# Shaping a minibinder against ester cyclase

A lone tryptophan marks this site on ester cyclase from Thermomicrobia. It belongs to a largely nonpolar stretch of strands bordered by charged side chains, and a 64-residue minibinder lays two helices across that surface.

Target sequence: MSKGIPEVVSGLVDAWNAHDPDRVAEFHAPEYVGHDIVQVRPEIGPEGARRAFCRFLRAFPDLELIPDQLLTEGDHAALLWRIRGTHTGTLLRIPPSGRRLEFTGISMLEIRGDRVVRRFTLWDLAGVLRQIGLLPALPEE

Starting binder: PSPEEELEMIELNGALIKLAAENVEIYRKILRVFRALVAAEGDEEEQARISREAIEDAREAVRQ

Structure prediction before any mutation:
């Protein structure tokens, strides 16, 4: 029997927290397409998933992914999460700040069998930029 | 897209994530927009329509 969606998501979270790019990649189908709000090019297949994870791991070698809330609907899931880490590597085109960061995101997943076939992620880049001093505080509204 | 427009979108995304963390109905709507975009794959006009509506709905939710 294939795993349920919560078990697949839990396994993927465990792979992230093990800092194991090979395990992360194995959760993704050959036809997988992943989108991140700040990336123009989609990530394709298990190798695309590996590269996406490695970008975060490079930026935060001590990363911790905290799954806050999972919703499921049919073959789809949304995971609300936080990442904690020390910004010691390049993140996107931002040089390391040395700062301890925490930021939130939502990943929407389509899961077929026991593999992720599609992902779209929103994460709080504005909050990250504020924590590292590249964006001023929001005006009070 | 201008730097100002990019900043507005990243600010909107951050505010929307915070609202979703506090309000499960907003969180469910985000998932349903994703499902609708997946269902419209291959139909660029329909995907664009879904996206524009979702962005406007997000702006409204953040204002409240």
């Amino acid at each position: 029997m294939s795993k349920g969606i919560p078990e697949v998501v839990s396994g993927l979270v465990d792979a992230w927290n093990a800092h194991d790019p090979d395990r992360v990649a194995e959760f993704h189908a050959p036809e997988y397409v992943g989108h991140d709000i700040v990336q123009v090019r989609p990530e394709i297949g298990p190798e695309g998933a590996r590269r996406a994870f490695c970008r975060f791991l490079r930026a935060f070698p001590d990363l911790e992914l905290i799954p806050d809330q999972l919703l499921t609907e049919g073959d789809h899931a949304a995971l609300l999460w936080r990442i904690r880490g020390t910004h010691t590597g390049t993140l996107l085109r931002i040089p390391p700040s040395g700062r301890r960061l925490e930021f939130t995101g939502i990943s929407m997943l389509e899961i077929r069998g026991d593999r992720v076939v599609r992902r779209f992620t929103l994460w709080d880049l504005a909050g990250v930029l504020r924590q590292i001093g590249l964006l001023p505080a929001l005006p009070e509204e | 897209p201008s730097p100002e427009e990019e900043l507005e979108m990243i600010e909107l995304n951050g505010a929307l994530i915070k609202l979703a963390a506090e309000n499960v109905e907003i969180y469910r709507k985000i998932l349903r927009v994703f499902r609708a975009l997946v269902a419209a794959e291959g139909d660029e006009e329909e995907q664009a329509r879904i996206s524009r509506e979702a962005i406007e709905d997000a702006r409204e939710a953040v204002r409240q």

All structures and outcomes here come from a model's predictions, and none has been measured in the lab. Each mutant is compared with the reference, the best design up to that point. Swaps are always in the binder.

## The loop and the two helices

What does E41I do in the binder's loop, where E41 forms a salt bridge with the target's R118?

Result: The mutant comes out behind in the prediction, and the model cannot place it with confidence. Isoleucine has no charge to offer arginine, so the missing ion pair is a likely cause.

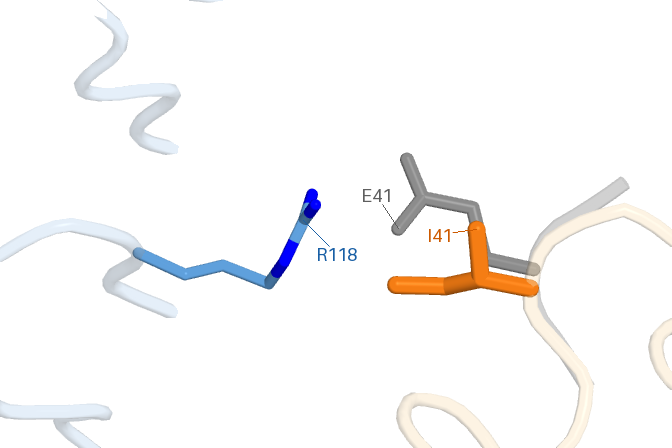
E41I beside the target's R118, with the old side chain in gray, the new one in orange and the target in blue. In every panel, a dashed line is a polar contact in that particular model; some don't hold up in repeat predictions, and the text doesn't count them.

How does N13G fare on helix 1, where N13 rests against the target's I37?

Result: In the prediction it falls behind the reference. G13 leaves I37 and only grazes the target's L122. Having no side chain, glycine covers less surface and may also loosen the helix.

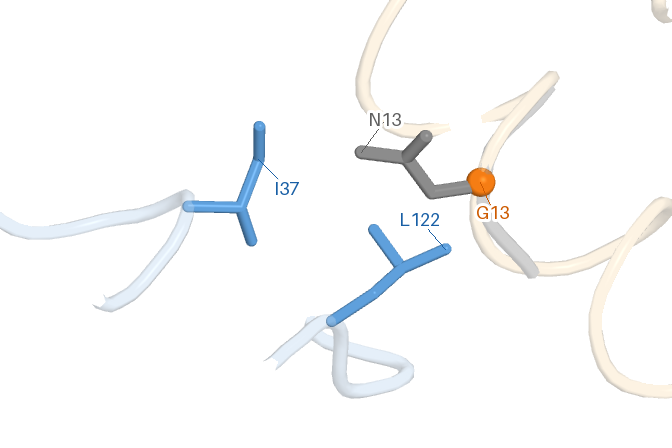
N13G with the target's I37 and L122.

What follows from I10L + A20L on helix 1? I10 lies against the target's L125 and A126, while A20 just brushes its I106.

Result: The pair lands far behind in the prediction, with no dependable placement. Leucine branches differently from isoleucine and is much larger than alanine, so either swap could disturb the fit.

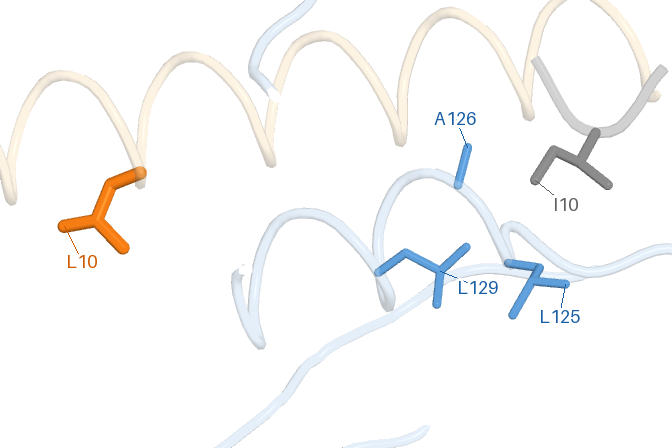
I10L laid onto the reference pose, with the target's L125, A126 and L129.

What happens with Y27N on helix 2? Y27 contacts the target's Q69, L71, A78, L80 and I106, and hydrogen bonds to the backbone of Q69, A78 and L80.

Result: The prediction puts this mutant far behind and leaves its position uncertain. A short, polar asparagine probably cannot cover the nonpolar patch beneath the ring.

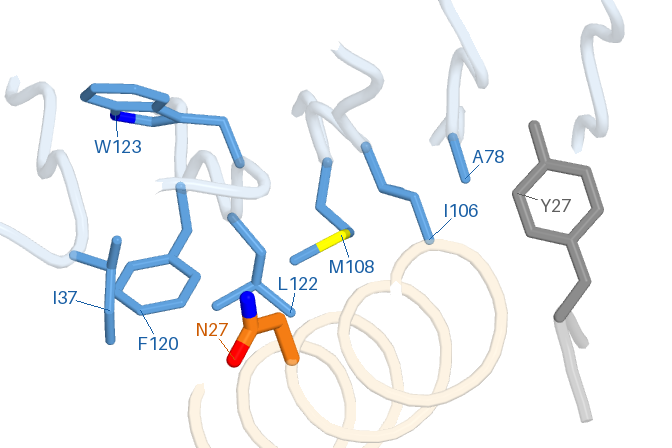
Y27N laid onto the reference pose, with target residues including A78, I106 and M108.

How does N13D do, placing an acid where the binder's N13 meets the target's I37?

Result: It comes out far behind in the prediction, without a reliable pose. Aspartate is about the size of asparagine, which points to charge as the problem: a carboxylate is costly to shield from water beside a nonpolar side chain.

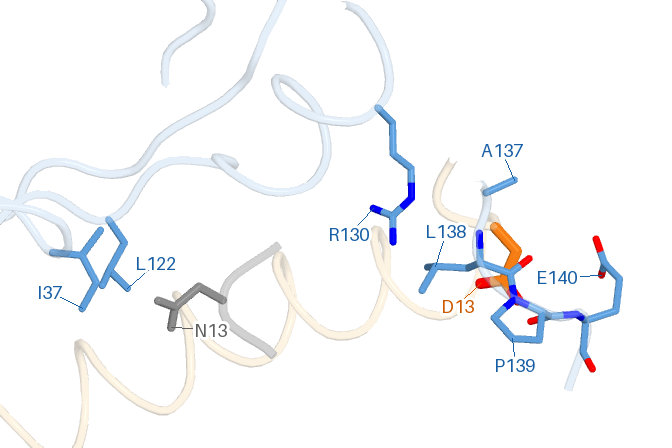
N13D laid onto the reference pose, with target residues including I37, L122 and R130.

## The charged rim and the strand surface

What does R35M do on helix 2, where R35 touches the target's E73 and H76 and forms a salt bridge with E73?

Result: This mutant comes out ahead in the prediction, and R35M is carried forward. M35 still lies against E73 and H76, the binder's R28 takes up a salt bridge with E73, and its L31 loses contact with H76. Methionine may preserve the useful packing while easing the crowding of positive charges along the helix.

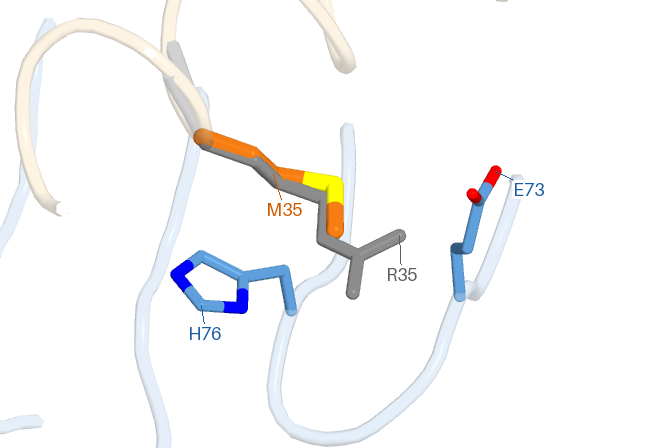
R35M with the target's E73 and H76.

What comes of G14P + R32Q? G14 on helix 1 skims the target's D124, and R32 on helix 2 rests on the target's E73 in a salt bridge.

Result: The mutant trails far behind in the prediction and cannot be placed reliably. Proline lacks the backbone hydrogen a helix needs, making it a natural suspect, but its effect cannot be separated from that of R32Q.

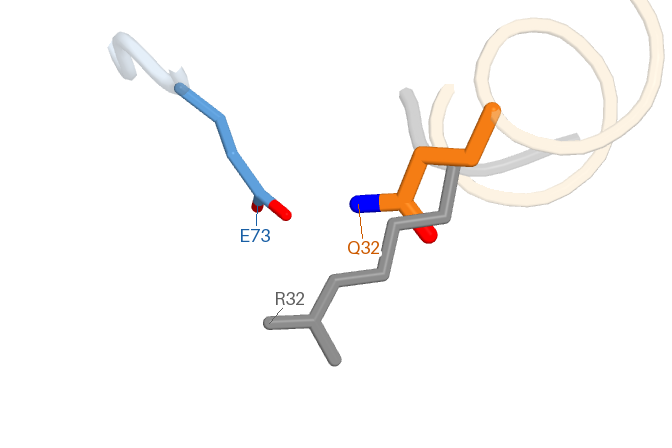
R32Q laid onto the reference pose, with the target's E73.

How does Y27W + M35N fare? The binder's Y27 covers the target's Q69, L71, A78, L80 and I106, while M35 meets the target's E73 and H76.

Result: Together they come out far behind in the prediction, with no trustworthy pose. Tryptophan may be too large at position 27, asparagine may be too short and polar at 35, or both may contribute.

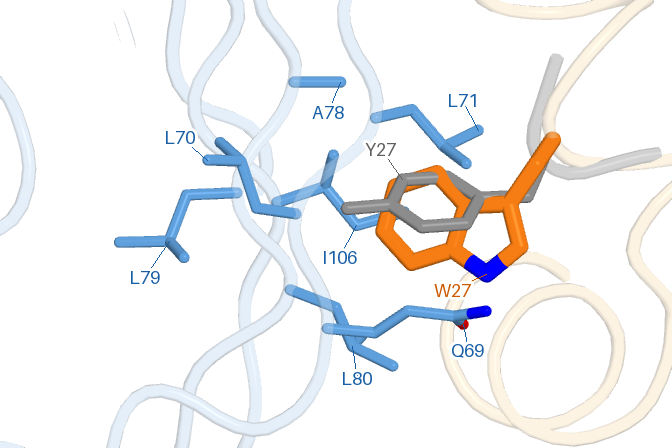
Y27W laid onto the reference pose, with target residues including Q69, L71, A78 and L80.

What about F34K + E41S? F34 on helix 2 sits among the target's H76, M108, L109, R118 and F120, and the binder's E41 pairs with that same R118.

Result: The prediction leaves this pair far behind, its placement unresolved. A positive charge replaces a ring near R118 just as the arginine's acidic partner disappears. Repulsion and lost packing are both plausible, though neither swap is isolated.

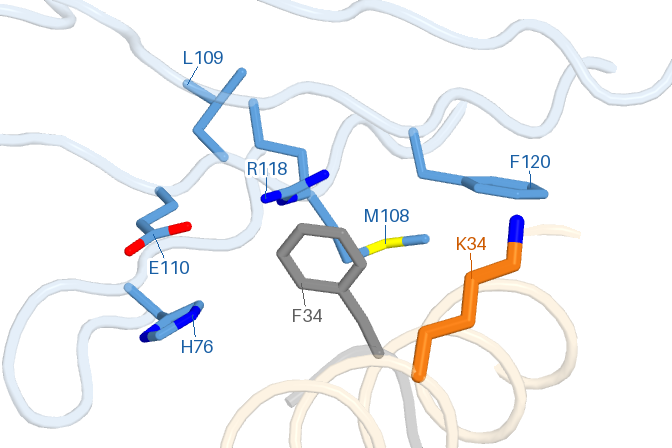
F34K laid onto the reference pose, with target residues including H76, M108, R118 and F120.

What does A21L do on helix 1, where A21 makes only glancing contact with the target's L80?

Result: It ends up far behind in the prediction. L21 does settle against L80, so the contacts do not explain the drop. Perhaps the larger side chain keeps the helices from seating closely.

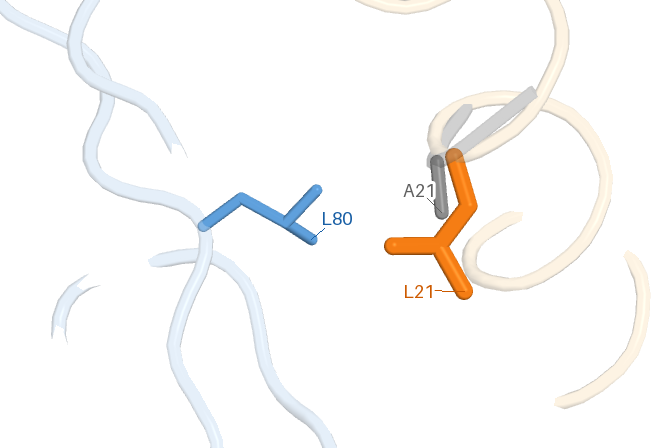
A21L with the target's L80.

## The aromatic positions of helix 2

How does F34W fare, enlarging the binder ring that meets the target's H76, M108, L109, R118 and F120?

Result: The prediction puts it ahead, so W34 joins M35 in the reference. Tryptophan keeps those neighbors and also reaches the target's E110, while the binder's V38 comes to rest on R118. The broader ring may cover this patch more fully in this particular design.

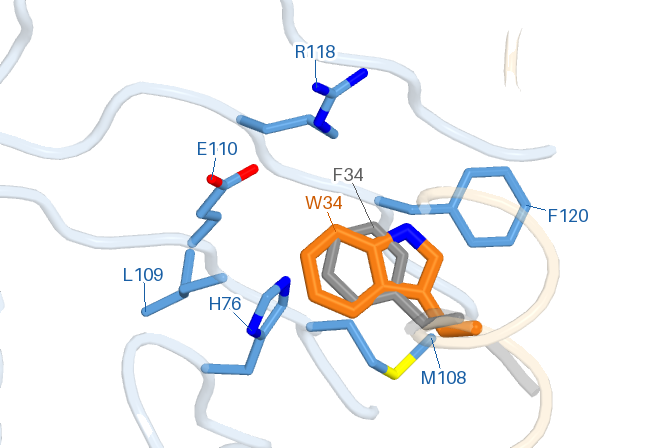
F34W with the target's H76, M108, L109, E110, R118 and F120.

What follows from N13H + Y27F? In the reference, N13 only brushes the target's I37 and L122, while Y27 lies on the patch around the target's A78 and hydrogen bonds to its backbone.

Result: The pair comes out ahead in the prediction, and both swaps are kept. H13 makes fuller contact with I37 and L122. F27 gives up the hydrogen bonds but retains the packing and adds the target's L79. The hydroxyl therefore seems dispensable, although neither swap alone can be credited with the gain.

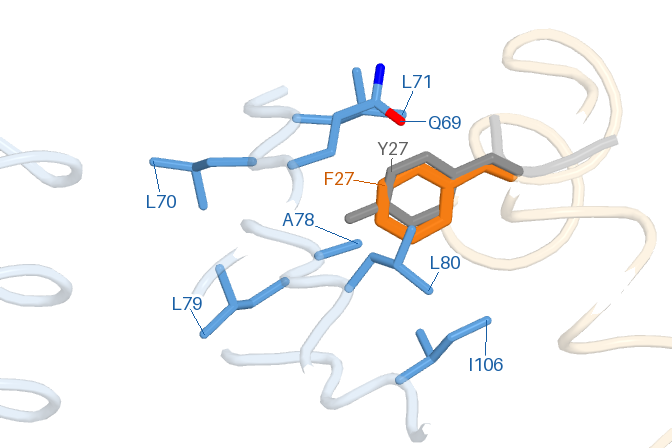
Y27F with target residues including Q69, L71, A78, L79, L80 and I106.

What happens with H13N + F27L? H13 leans on the target's I37 and L122, and F27 on its Q69, L71, A78, L79, L80 and I106.

Result: The mutant comes out about level in the prediction, and the reference keeps H13 and F27. N13 holds only I37, L27 lets go of L79 and L80, and the binder's R28 loses its links to the target's T72 and E73. These losses do not account for a level outcome. Leucine may cover enough of the nonpolar patch to stand in for a ring.

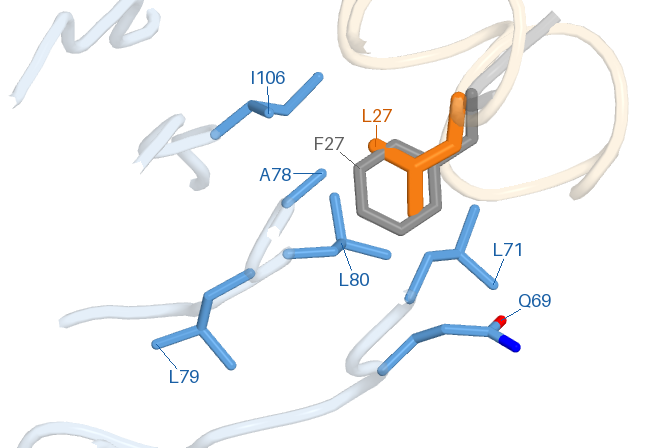
F27L with the target's Q69, L71, A78, L79, L80 and I106.

## Around the target's E73 and D124, and across the strands

How does R28E + R32Y do on helix 2? Both arginines form salt bridges with the target's E73, and R28 also touches its L71 and hydrogen bonds to the backbone of its T72.

Result: In the prediction this mutant drops far behind, with no secure placement. Both positive partners of E73 are gone and an acid now sits nearby, so repulsion is a reasonable guess. This pair alone cannot show which swap matters.

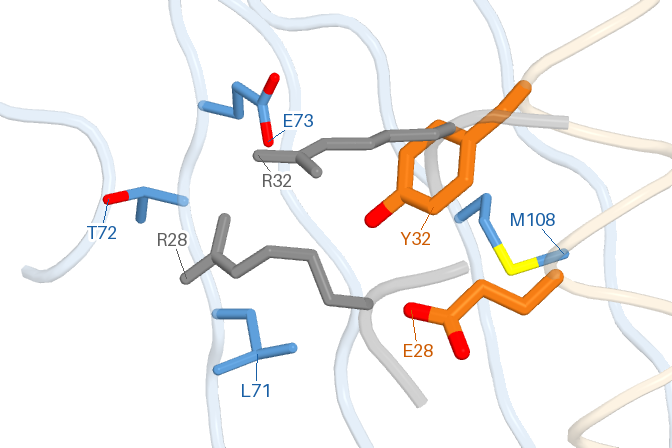
R28E + R32Y laid onto the reference pose, with the target's L71, T72, E73 and M108.

What does I17M do on helix 1, where I17 nestles among the target's T104, G105, I106, L122 and W123?

Result: It comes out behind in the prediction. M17 keeps those contacts and adds the target's D124, but the binder's A21 parts from L80 and its R28 loses the hydrogen bond to T72. The longer, more flexible side chain may shift the binder where compact isoleucine fits neatly.

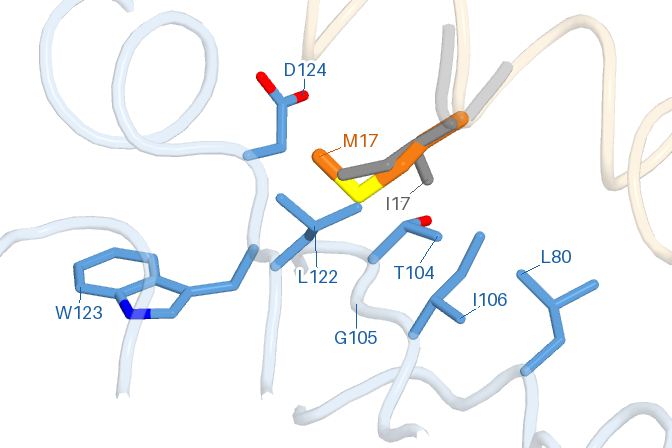
I17M with target residues including T104, I106, L122, W123 and D124.

What comes of G14H, which adds a side chain where the binder's G14 scarcely reaches the target's D124?

Result: The prediction has it roughly even with the reference, so G14 stays. H14 lies against D124 and hydrogen bonds to it, while the binder's I10 and I17 lose the target's L125 and G105, respectively. Gains and losses may simply cancel.

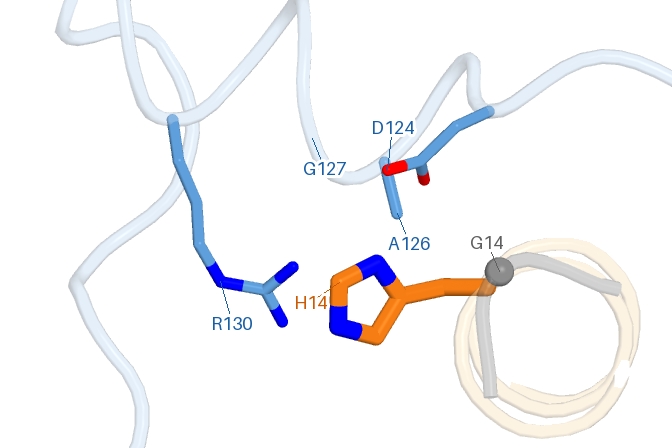
G14H with the target's D124, A126, G127 and R130.

How does W34F fare, restoring phenylalanine where W34 contacts the target's H76, M108, L109, E110, R118 and F120?

Result: The two are about level in the prediction, and W34 is retained. F34 loses only E110. Tryptophan's earlier advantage does not show here, so it may depend on the rest of the binder, which has since changed at positions 13 and 27.

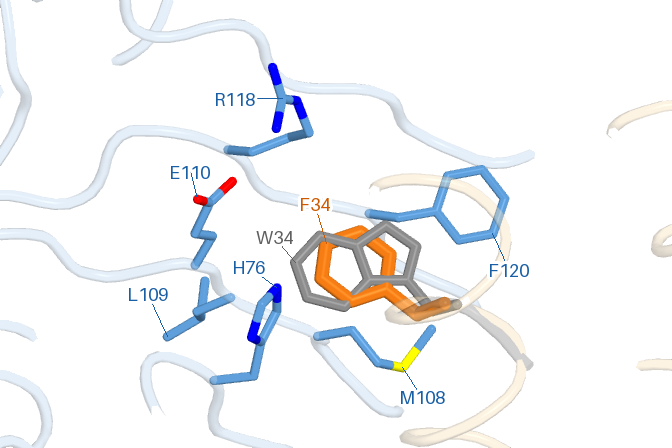
W34F with the target's H76, M108, L109, E110, R118 and F120.

What does R32Y do by itself, replacing a binder arginine that rests on the target's E73 and pairs with its charge?

Result: It comes out about even in the prediction, and the reference keeps R32. Y32 still touches E73 without a salt bridge, and the binder's R28 loses its links to the target's T72 and E73. Since these losses are tolerated, the large drop with R28E + R32Y probably stems from the acid at position 28, alone or in combination.

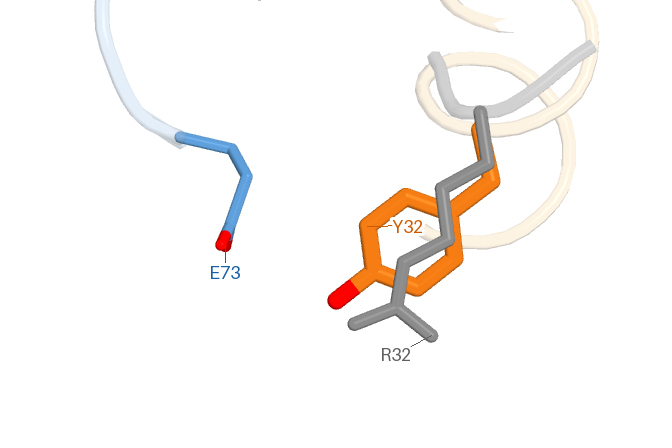
R32Y with the target's E73.

## The whole interface

The best design carries N13H + Y27F + F34W + R35M. It comes out far ahead of the starting binder in the prediction, and its interface is modelled with confidence.

Final binder: PSPEEELEMIELHGALIKLAAENVEIFRKILRVWMALVAAEGDEEEQARISREAIEDAREAVRQ

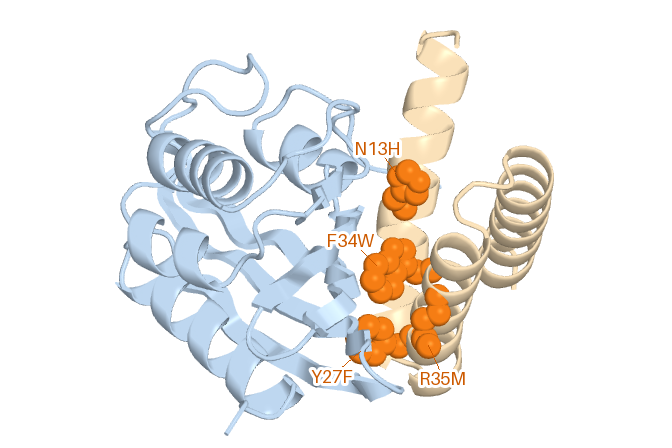
The whole final complex, with the target in pale blue, the binder in pale orange and the side chains that differ from the start as orange spheres.

Along binder helix 1, the predictions favor isoleucine over methionine at position 17, beside the target's I106, L122 and W123, and a small alanine over leucine at 21. Position 13 accepts histidine or asparagine, and 14 accepts glycine or histidine. L7, I10 and E11 meet the target's L135, L125 and R130, respectively, though none is tested alone.

On helix 2, they favor a medium-sized nonpolar side chain at 27, phenylalanine or apparently leucine, over the target's L71, A78 and I106. Position 34 suits an aromatic ring, tryptophan or phenylalanine, against the target's M108 and F120, and methionine is preferred to arginine at 35. At the edges, the predictions support keeping the binder's R28 near the target's E73 and its E41 near R118, while position 32 takes tyrosine about as readily as arginine.

The predictions argue against glycine or aspartate at 13, a short polar residue at 27, isoleucine at 41 and probably an acid at 28. Proline at 14, tryptophan at 27 and lysine at 34 are suspect, but appear only in paired swaps. Overall, this target seems to favor nonpolar side chains of fitting size over its strands and compatible charges at its rim, and an added contact does not by itself improve predicted binding.